# Designing a minibinder for a head decoration protein

The target is the head decoration protein from a Neisseriales bacterium.

Target sequence: MEVKMPNVFKDEYQNYDNLLTEATVKYTTGTETLQKGNKLKRGAVLGYISGTDKVTLVNKGATDTSKSVYCILATDIDATDKDMVVPVYYSGGFNTRNLTFGGNDTYKDHKLSARLVSIFFNSIPRG

Starting minibinder: SRRLERLLRREYELVEARRSGDSRYFKIPRDDGVTAYIAFQPDNVDIWIMPERGRLFARRFPPDLSDEEALAALREAFRIFDERRQ

Here is the predicted structure of the unmutated complex.
Amino acid sequence: MEVKMPNVFKDEYQNYDNLLTEATVKYTTGTETLQKGNKLKRGAVLGYISGTDKVTLVNKGATDTSKSVYCILATDIDATDKDMVVPVYYSGGFNTRNLTFGGNDTYKDHKLSARLVSIFFNSIPRG
Amino acid sequence: SRRLERLLRREYELVEARRSGDSRYFKIPRDDGVTAYIAFQPDNVDIWIMPERGRLFARRFPPDLSDEEALAALREAFRIFDERRQ
């Protein structure tokens, strides 16, 4: 039986961006389940929803554990209508210009919780 | 599927099969710290290769990949990823 490589794929992510900063520390990675209702870009900052085993865009106004940083989304994902499995970074250094947060939050609102889980926000002033 | 899981376990030493909601995926860690994922989402199939350092490699496919096509896509993704690292 001959199996051909699929000729059609929707996307190949060769993300050229400055999300990952220069660091000697390893970027630990994994997957999470992104809760439906989220359409997000690589660099979205995610919180964990206790009891559901899902993640969502972090928001300091949340009443659950998703108010605190858990991981960083590694690729663009459209989970508007359905939960989706997504690749994430659990640790490393990240350029604040490439991060996104829920509501009106900024990296300053989440810097402490991020550091506590080995996620470091790095501001690059030359720009 | 059970067939894809069996095919993966024949070829790769470590294969973790997981389910979440309407999605399922396989996690395939390598000895060099690179981990691949193949995720069967409701409307597409994603393949991710995530090194400990450097850029994520990702491809997204239509949802109708057969088990054999998915395995072939994973092999090709590994091949491309490894070539680009050299």
């Amino acid at each position: 039986m001959e199996v051909k490589m699929p000729n059609v794929f929707k996307d190949e992510y060769q993300n050229y961006d400055n999300l990952l900063t220069e660091a000697t520390v390893k970027y630990t990675t994994g997957t999470e389940t992104l809760q439906k209702g989220n359409k997000l870009k690589r660099g979205a900052v995610l919180g964990y929803i206790s009891g559901t085993d899902k993640v969502t865009l972090v928001n300091k106004g949340a009443t659950d554990t998703s108010k605190s940083v858990y991981c960083i989304l590694a690729t663009d994902i459209d989970a508007t209508d359905k939960d989706m499995v997504v690749p994430v970074y659990y640790s490393g250094g990240f350029n604040t210009r490439n991060l996104t947060f829920g509501g009106n939050d900024t990296y300053k609102d989440h810097k402490l919780s991020a550091r506590l889980v080995s996620i470091f926000f790095n501001s690059i002033p030359r720009g | 599927s059970r067939r894809l899981e069996r095919l993966l376990r024949r070829e790769y030493e470590l294969v973790e099969a997981r389910r979440s909601g309407d999605s399922r995926y396989f996690k395939i860690p390598r000895d060099d710290g690179v981990t691949a994922y193949i995720a069967f989402q409701p409307d597409n199939v994603d393949i991710w290769i995530m090194p400990e350092r450097g850029r994520l490699f990702a491809r997204r496919f239509p949802p109708d990949l057969s088990d054999e096509e998915a395995l072939a896509a994973l092999r090709e993704a590994f091949r491309i990823f490894d070539e680009r690292r050299q």

Every structure and binding outcome here comes from prediction, not from measurement.

## 1. Phe61Ile and Leu65Ala

The binder's Phe61, on its fifth strand, rests against target Pro6 and Val8, and Leu65, in the following loop, also touches Pro6. What happens when Phe61Ile and Leu65Ala shrink both side chains?

The pair is predicted to be harmless, and the starting design remains the running best. Ile61 keeps Val8, but neither position holds Pro6, while binder Tyr37 gains a hydrogen bond to target Thr29. The packing on Pro6 appears dispensable.

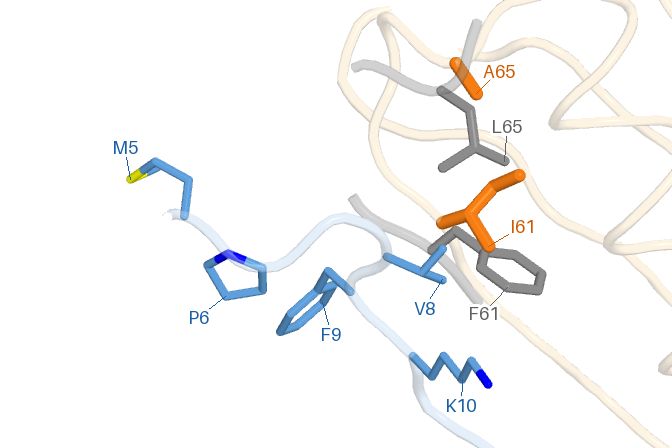
Phe61Ile and Leu65Ala near target Pro6 and Val8, with old side chains in gray, new ones in orange and target residues in blue. Here and below, any dashes link polar atoms that lie close in one sampled model; the description keeps to bonds found in a majority of the models.

## 2. Asn44Gln

Asn44, on the binder's fourth strand, only grazes target Met84. Does Asn44Gln, the same amide on a longer stem, make a difference?

The mutation is expected to enhance affinity, and this candidate becomes the running best. Gln44 packs against Met84, probably because the extra methylene brings it within reach of that flexible, nonpolar side chain. Farther away, binder Ala58 gains a backbone hydrogen bond with target Glu12.

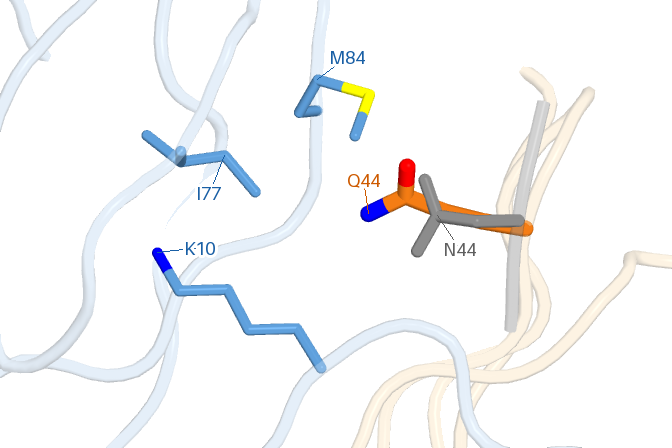
Asn44Gln with target Lys10, Ile77 and Met84.

## 3. Arg53Phe and Arg55Glu

In one binder loop, Arg53 hydrogen-bonds to the backbone of target Ala23, while Arg55 lies along target Asn15, Tyr16 and Asp17 and bonds to the backbone there. How does the loop fare with Arg53Phe and Arg55Glu?

Predicted binding is stronger, and both mutations join the running best. Phe53 lies across target Thr24, Val25 and Lys26. Glu55 touches target Leu20 and forms a salt bridge with Arg42, though it also sits near the like-charged Asp17. The new contacts may help, as may removing positive charge near the target's Lys26 and Arg42, but neither mutation can be credited alone.

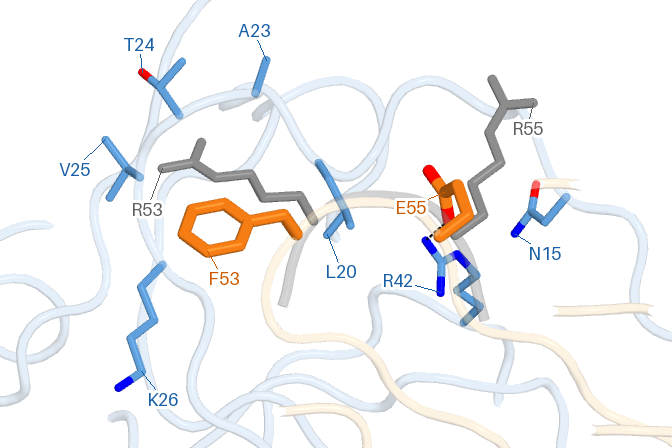
Arg53Phe and Arg55Glu with target Leu20, Thr24, Val25, Lys26 and Arg42.

## 4. Asp43His and Arg59Ile

Binder Asp43 forms a salt bridge with target Lys82. On the fifth strand, Arg59 forms another with target Glu12 and packs against Phe9. What follows when Asp43His and Arg59Ile replace both charged residues?

Predicted binding is about the same, so the running best stands. His43 bonds to the backbone of target Asp78 and touches Met84, while Ile59 only brushes Glu12. Either the histidine compensates or the bridges contribute little, as is common where water competes for the charges.

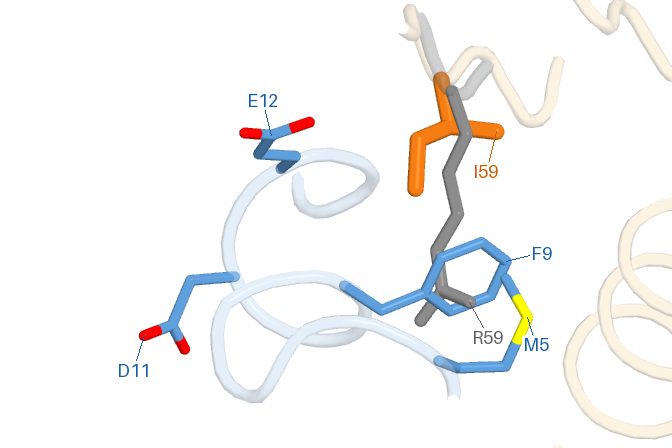
Arg59Ile with target Phe9, Asp11 and Glu12.

## 5. Arg59Gln

Binder Arg59 still pairs with target Glu12 and leans on Phe9. What does Arg59Gln, polar but uncharged, do on its own?

It is predicted to be harmless, though it is not carried forward. Gln59 makes only glancing contact with target Lys10, Asp11 and Tyr13. With no second mutation to compensate, this suggests that the salt bridge at position 59 is optional.

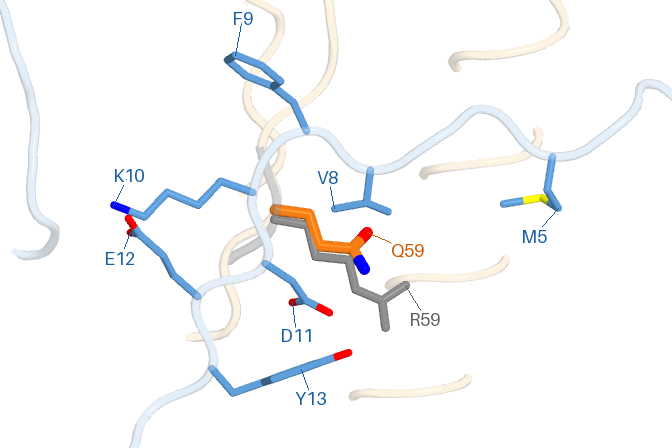
Arg59Gln with target Phe9, Lys10, Asp11, Glu12 and Tyr13.

## 6. Gln41Asn

Gln41, on the binder's third strand, packs against target Met84 and Val85 and hydrogen-bonds to the Val85 backbone. How does the shorter amide of Gln41Asn suit this spot?

This candidate is expected to be a stronger binder and becomes the running best. Asn41 keeps the same contacts, and the differences appear elsewhere. Binder Tyr37 gains packing and hydrogen bonds with target Thr29, while binder Tyr25 loses its bond to Thr31 and binder Trp48 leaves Val85. The shorter side chain may let the sheet settle differently against the target.

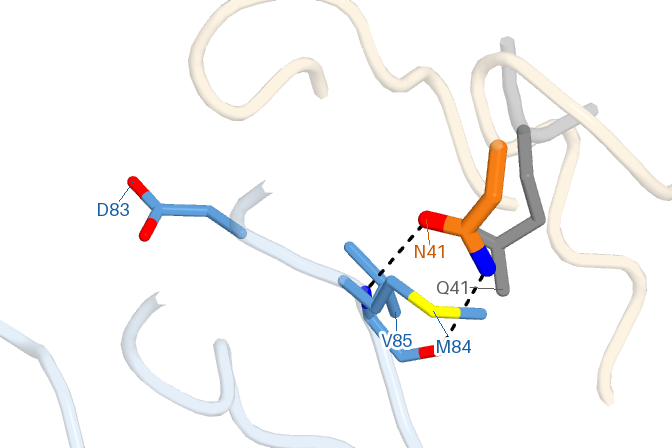
Gln41Asn with target Asp83, Met84 and Val85.

## 7. Phe53Leu

The ring of binder Phe53 covers target Thr24, Val25 and Lys26. What comes of Phe53Leu, which is still nonpolar but no longer aromatic?

Affinity is expected to hold steady, and the running best keeps Phe53. Leu53 reaches Thr24 and Lys26 but not Val25, so the ring's broader coverage seems to add little.

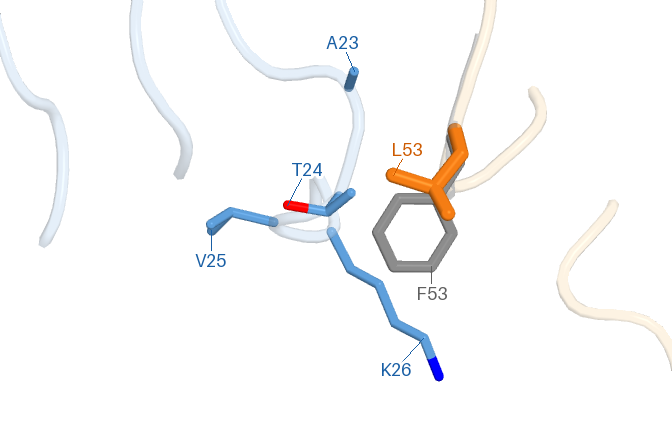
Phe53Leu with target Thr24, Val25 and Lys26.

## 8. Leu56Gly and Glu68Asn

Leu56, in a binder loop, packs against target Tyr13 and bonds through its backbone to Gln14. Glu68, on the binder's second helix, touches target Val3. What is the effect of Leu56Gly with Glu68Asn?

Predicted binding is essentially unchanged, and neither is kept. Gly56 only skims Gln14, Asn68 has no lasting partner, and binder Arg60 loses its backbone bond with target Asp11. The contacts do not explain why these losses are tolerated.

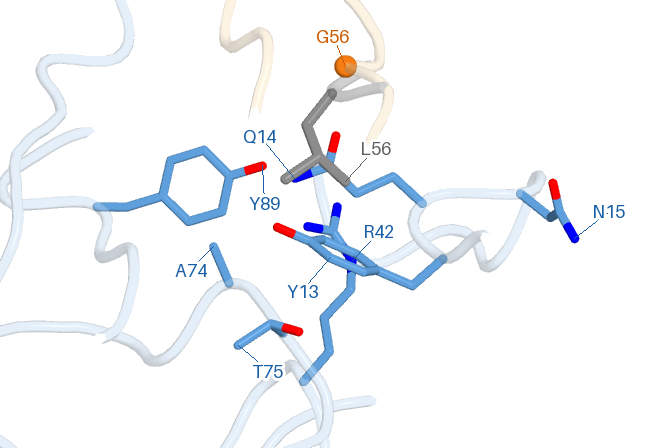
Leu56Gly with target Tyr13, Gln14 and Asn15.

## 9. Ala58His

Ala58, on the binder's fifth strand, makes a backbone hydrogen bond with target Tyr13. How does the much larger side chain of Ala58His fare?

The mutation is predicted to be harmless, leaving the running best in place. His58 bonds backbone to backbone with target Glu12 instead and packs against it, while binder Phe57 loses Glu12 and binder Leu56 loses Tyr13. The strand seems to trade one set of contacts for a comparable one.

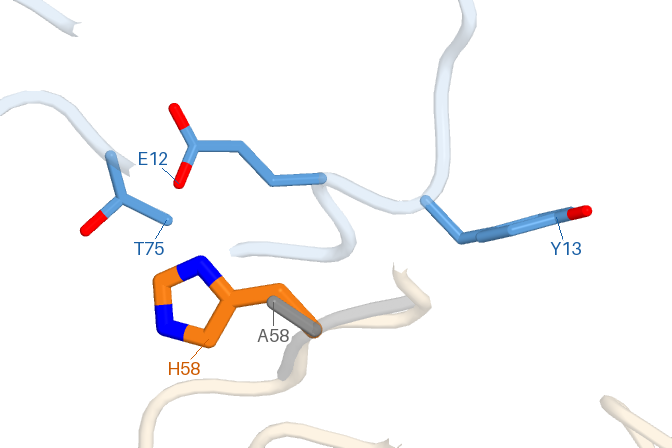
Ala58His with target Glu12, Tyr13 and Thr75.

## 10. Glu69Asp

Glu69, on the binder's second helix, has only faint contact with target Val3. Does it matter if Glu69Asp shortens the side chain while keeping its charge?

No real change in affinity is expected, and Glu69 stays. Asp69 is just as loosely associated, now with target Met5. Neither acid is a natural partner for these nonpolar residues, so there is probably little to gain or lose.

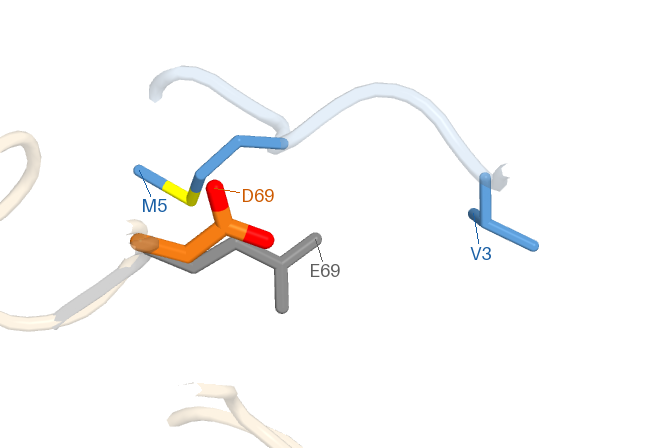
Glu69Asp with target Val3 and Met5.

## 11. Pro42Val

Pro42, in the loop after the binder's third strand, packs against target Lys82. What happens when Pro42Val replaces its rigid ring with a branched side chain?

Predicted binding stays level, and the running best is unchanged. Val42 makes no consistent contact with the target, and binder Tyr37 stops packing on target Thr29. The proline's touch on Lys82 appears to be worth little.

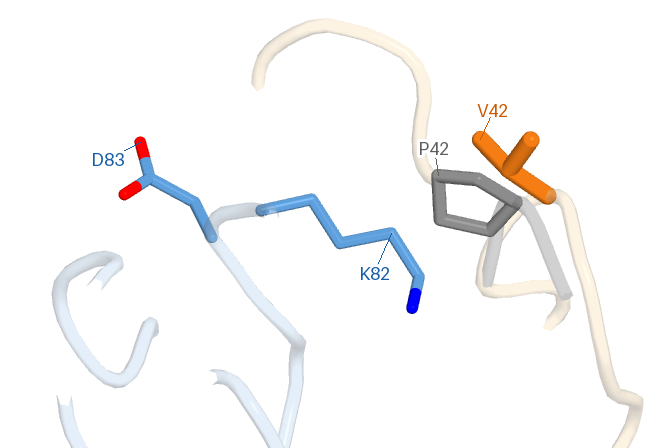
Pro42Val with target Lys82 and Asp83.

## 12. Pro42Leu

Binder Pro42 again starts against target Lys82. Does the longer nonpolar side chain of Pro42Leu change the picture?

This candidate is expected to bind about as well as the running best and does not replace it. Leu42 does pack against Lys82, whose hydrocarbon stem can suit a nonpolar neighbor. Since valine fares similarly without that contact, it probably counts for little.

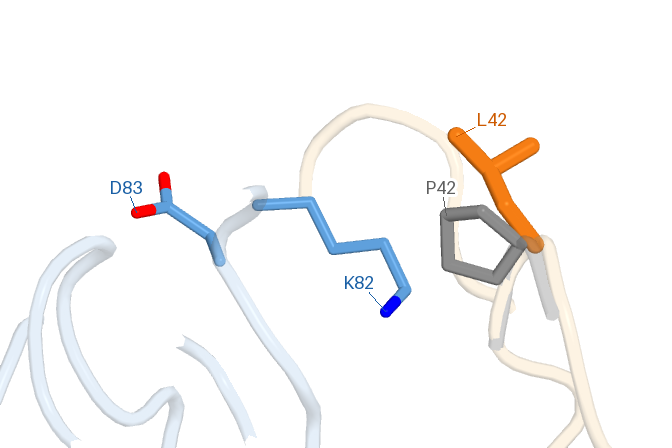
Pro42Leu with target Lys82 and Asp83.

## 13. Glu69Asn and Ala72Leu

On the binder's second helix, Glu69 grazes target Val3 and Ala72 packs against target Met5. How do Glu69Asn and Ala72Leu fare together?

They are predicted to be harmless, and neither is adopted. Asn69 has no steady contact, and Leu72 packs against Val3 rather than Met5. Exchanging one nonpolar partner for another near the target's N-terminus looks like an even trade.

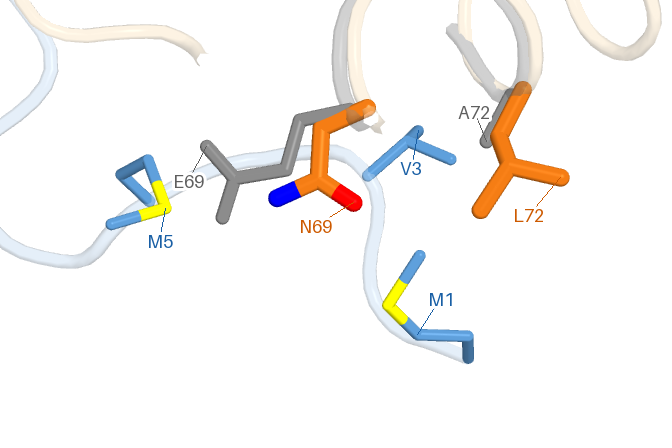
Glu69Asn and Ala72Leu with target Met1, Val3 and Met5.

## 14. Phe53Val and Glu55Pro

Binder Phe53 spans target Thr24 to Lys26, while Glu55 bonds to target Asn15, touches Leu20 and pairs with Arg42 close to Asp17. What do Phe53Val and Glu55Pro do to this loop?

Predicted binding barely moves, so the running best stands. Val53 has no stable contact, and Pro55 only packs against Asn15. The ring and the salt bridge can therefore go together, which hints that the earlier gain here owes more to removing the arginines. Losing the repulsion from Asp17 may also offset the lost bridge.

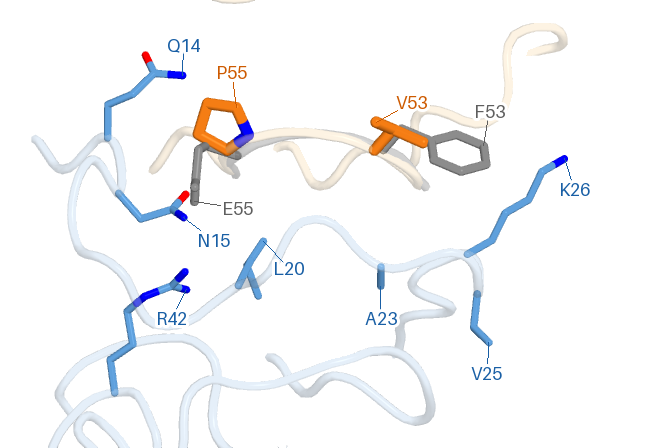
Phe53Val and Glu55Pro with target Asn15, Leu20, Val25, Lys26 and Arg42.

## 15. Phe53Ile and Leu65Phe

Binder Phe53 lies on target Thr24, Val25 and Lys26, and binder Leu65 now only brushes target Val8. What results from pairing Phe53Ile with Leu65Phe?

The pair is expected to reduce affinity and is set aside. Ile53 scarcely reaches Lys26, Phe65 packs against target Pro6, and binder Glu55 loses target Leu20. Because leucine and valine are tolerated at position 53, the added bulk at 65 is a reasonable suspect, but neither mutation is tested alone.

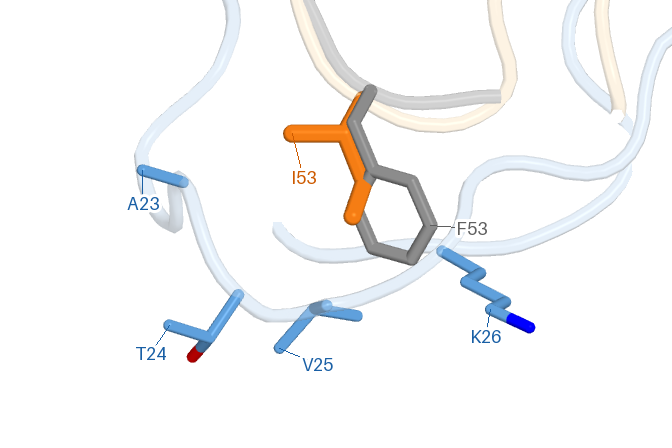
Phe53Ile with target Thr24, Val25 and Lys26.

## 16. Phe53Glu

Binder Phe53 offers a nonpolar face to target Thr24, Val25 and Lys26. What happens when Phe53Glu puts a negative charge there?

The swap is predicted to be harmless, and the running best keeps its phenylalanine. Glu53 only grazes target Leu20 and Tyr27 and forms no salt bridge with Lys26. This position evidently need not be nonpolar.

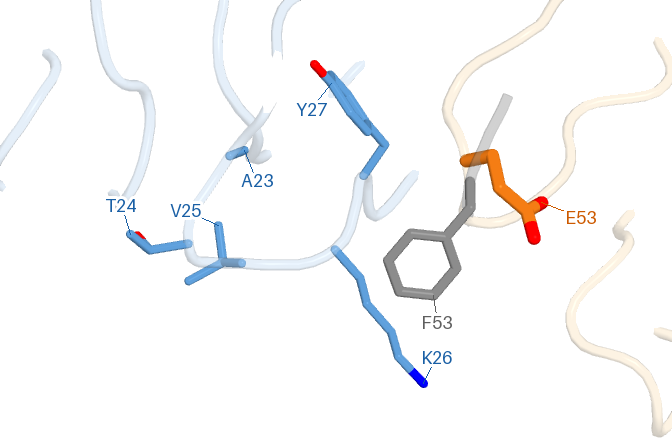
Phe53Glu with target Thr24, Val25, Lys26 and Tyr27.

## 17. Phe53Tyr

With binder Phe53 still across target Thr24, Val25 and Lys26, does the hydroxyl added by Phe53Tyr matter?

Predicted affinity is much as before, and the mutation is not kept. Tyr53 packs against the same residues and makes no hydrogen bond to the target, so the hydroxyl appears to be a bystander.

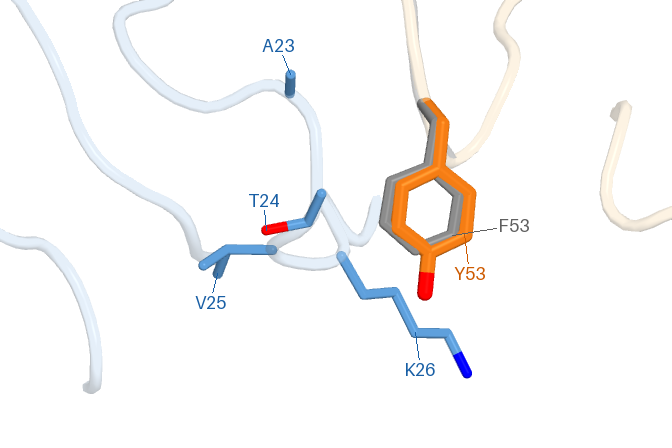
Phe53Tyr with target Thr24, Val25 and Lys26.

## 18. Ser20Asn and Tyr37Lys

Ser20, on the binder's first strand, hydrogen-bonds to target Thr33. Tyr37, on the third, packs along target Thr29, Gly30 and Thr31 and bonds to the Thr29 side chain and the backbone of Thr29 and Gly30. How does the design respond to Ser20Asn and Tyr37Lys?

This candidate is expected to be a weaker binder, and the running best holds. Asn20 keeps the bond to Thr33. Lys37 still bonds to Thr29 and touches Gly30 and Thr31, but the backbone bonds and the packing on Thr29 are gone. A flat ring probably suits the exposed backbone around a glycine better than a flexible, charged chain, though a contribution from Ser20Asn cannot be excluded.

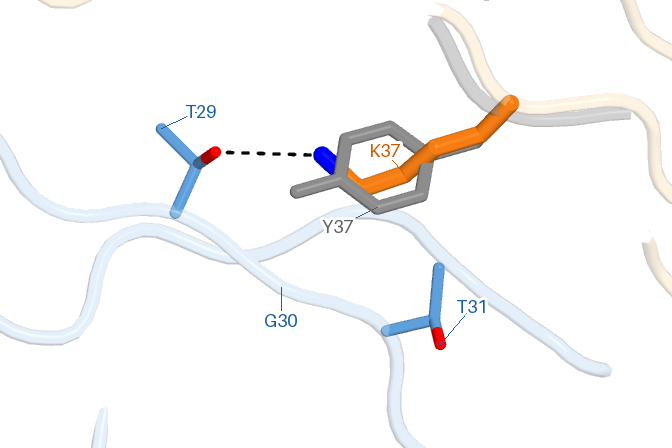
Tyr37Lys with target Thr29, Gly30 and Thr31.

## 19. Pro42Ser

Binder Pro42 rests against target Lys82. How does the small, polar side chain of Pro42Ser compare?

It is predicted to be harmless, and Pro42 remains. Ser42 also touches Lys82. With valine, leucine and serine all tolerated, this loop position seems to need neither a ring nor a nonpolar side chain.

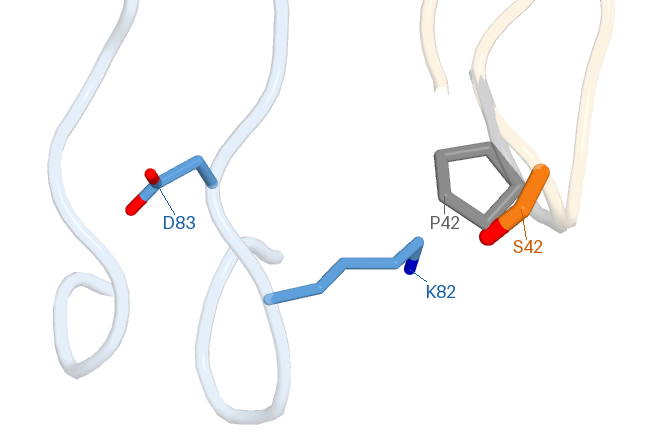
Pro42Ser with target Lys82 and Asp83.

## What the target wants from a binder

The best design overall comes from candidate 6 and carries Gln41Asn, Asn44Gln, Arg53Phe and Arg55Glu. Its predicted binding is far stronger than that of the starting design, and its modelled interface is confident.

Final sequence: SRRLERLLRREYELVEARRSGDSRYFKIPRDDGVTAYIAFNPDQVDIWIMPEFGELFARRFPPDLSDEEALAALREAFRIFDERRQ

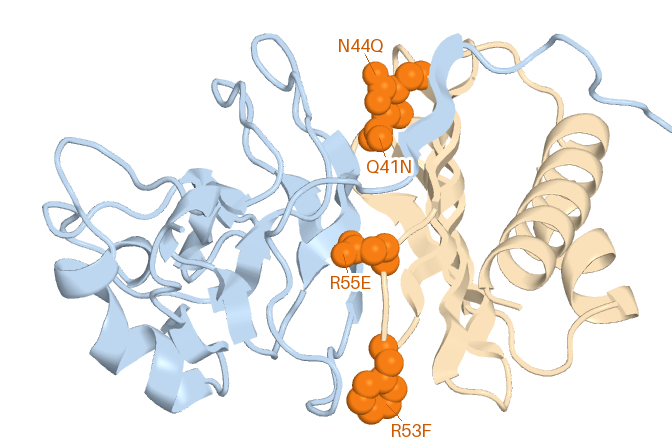
The final complex, with the target in pale blue, the binder in pale orange and the side chains that differ from the start as orange spheres.

The predictions favor a binder sheet that fits closely against the target's strands at Thr29 to Thr33 and Met84 to Tyr89. The clearest preferences concern amide length beside target Met84 and Val85: asparagine at binder position 41 and glutamine at 44. Tyrosine appears suited to position 37, where it both packs and hydrogen-bonds around target Gly30. Binder Tyr25, Ala39, Trp48 and Met50 supply aromatic and nonpolar packing across these strands, although none is tested by mutation.

The binder's fifth strand pairs with target Lys10 to Tyr13 through backbone hydrogen bonds and accepts different side chains at 58, 59 and 61. In the preceding loop, the predictions favor Phe53 and Glu55 over the original pair of arginines, though several other residues do about as well. Changes at binder positions 42, 68, 69 and 72 bring no predicted gain.

The combinations to avoid, by these predictions, are Ser20Asn with Tyr37Lys and Phe53Ile with Leu65Phe. Losing the ring at 37 and adding one at 65 are the likelier causes.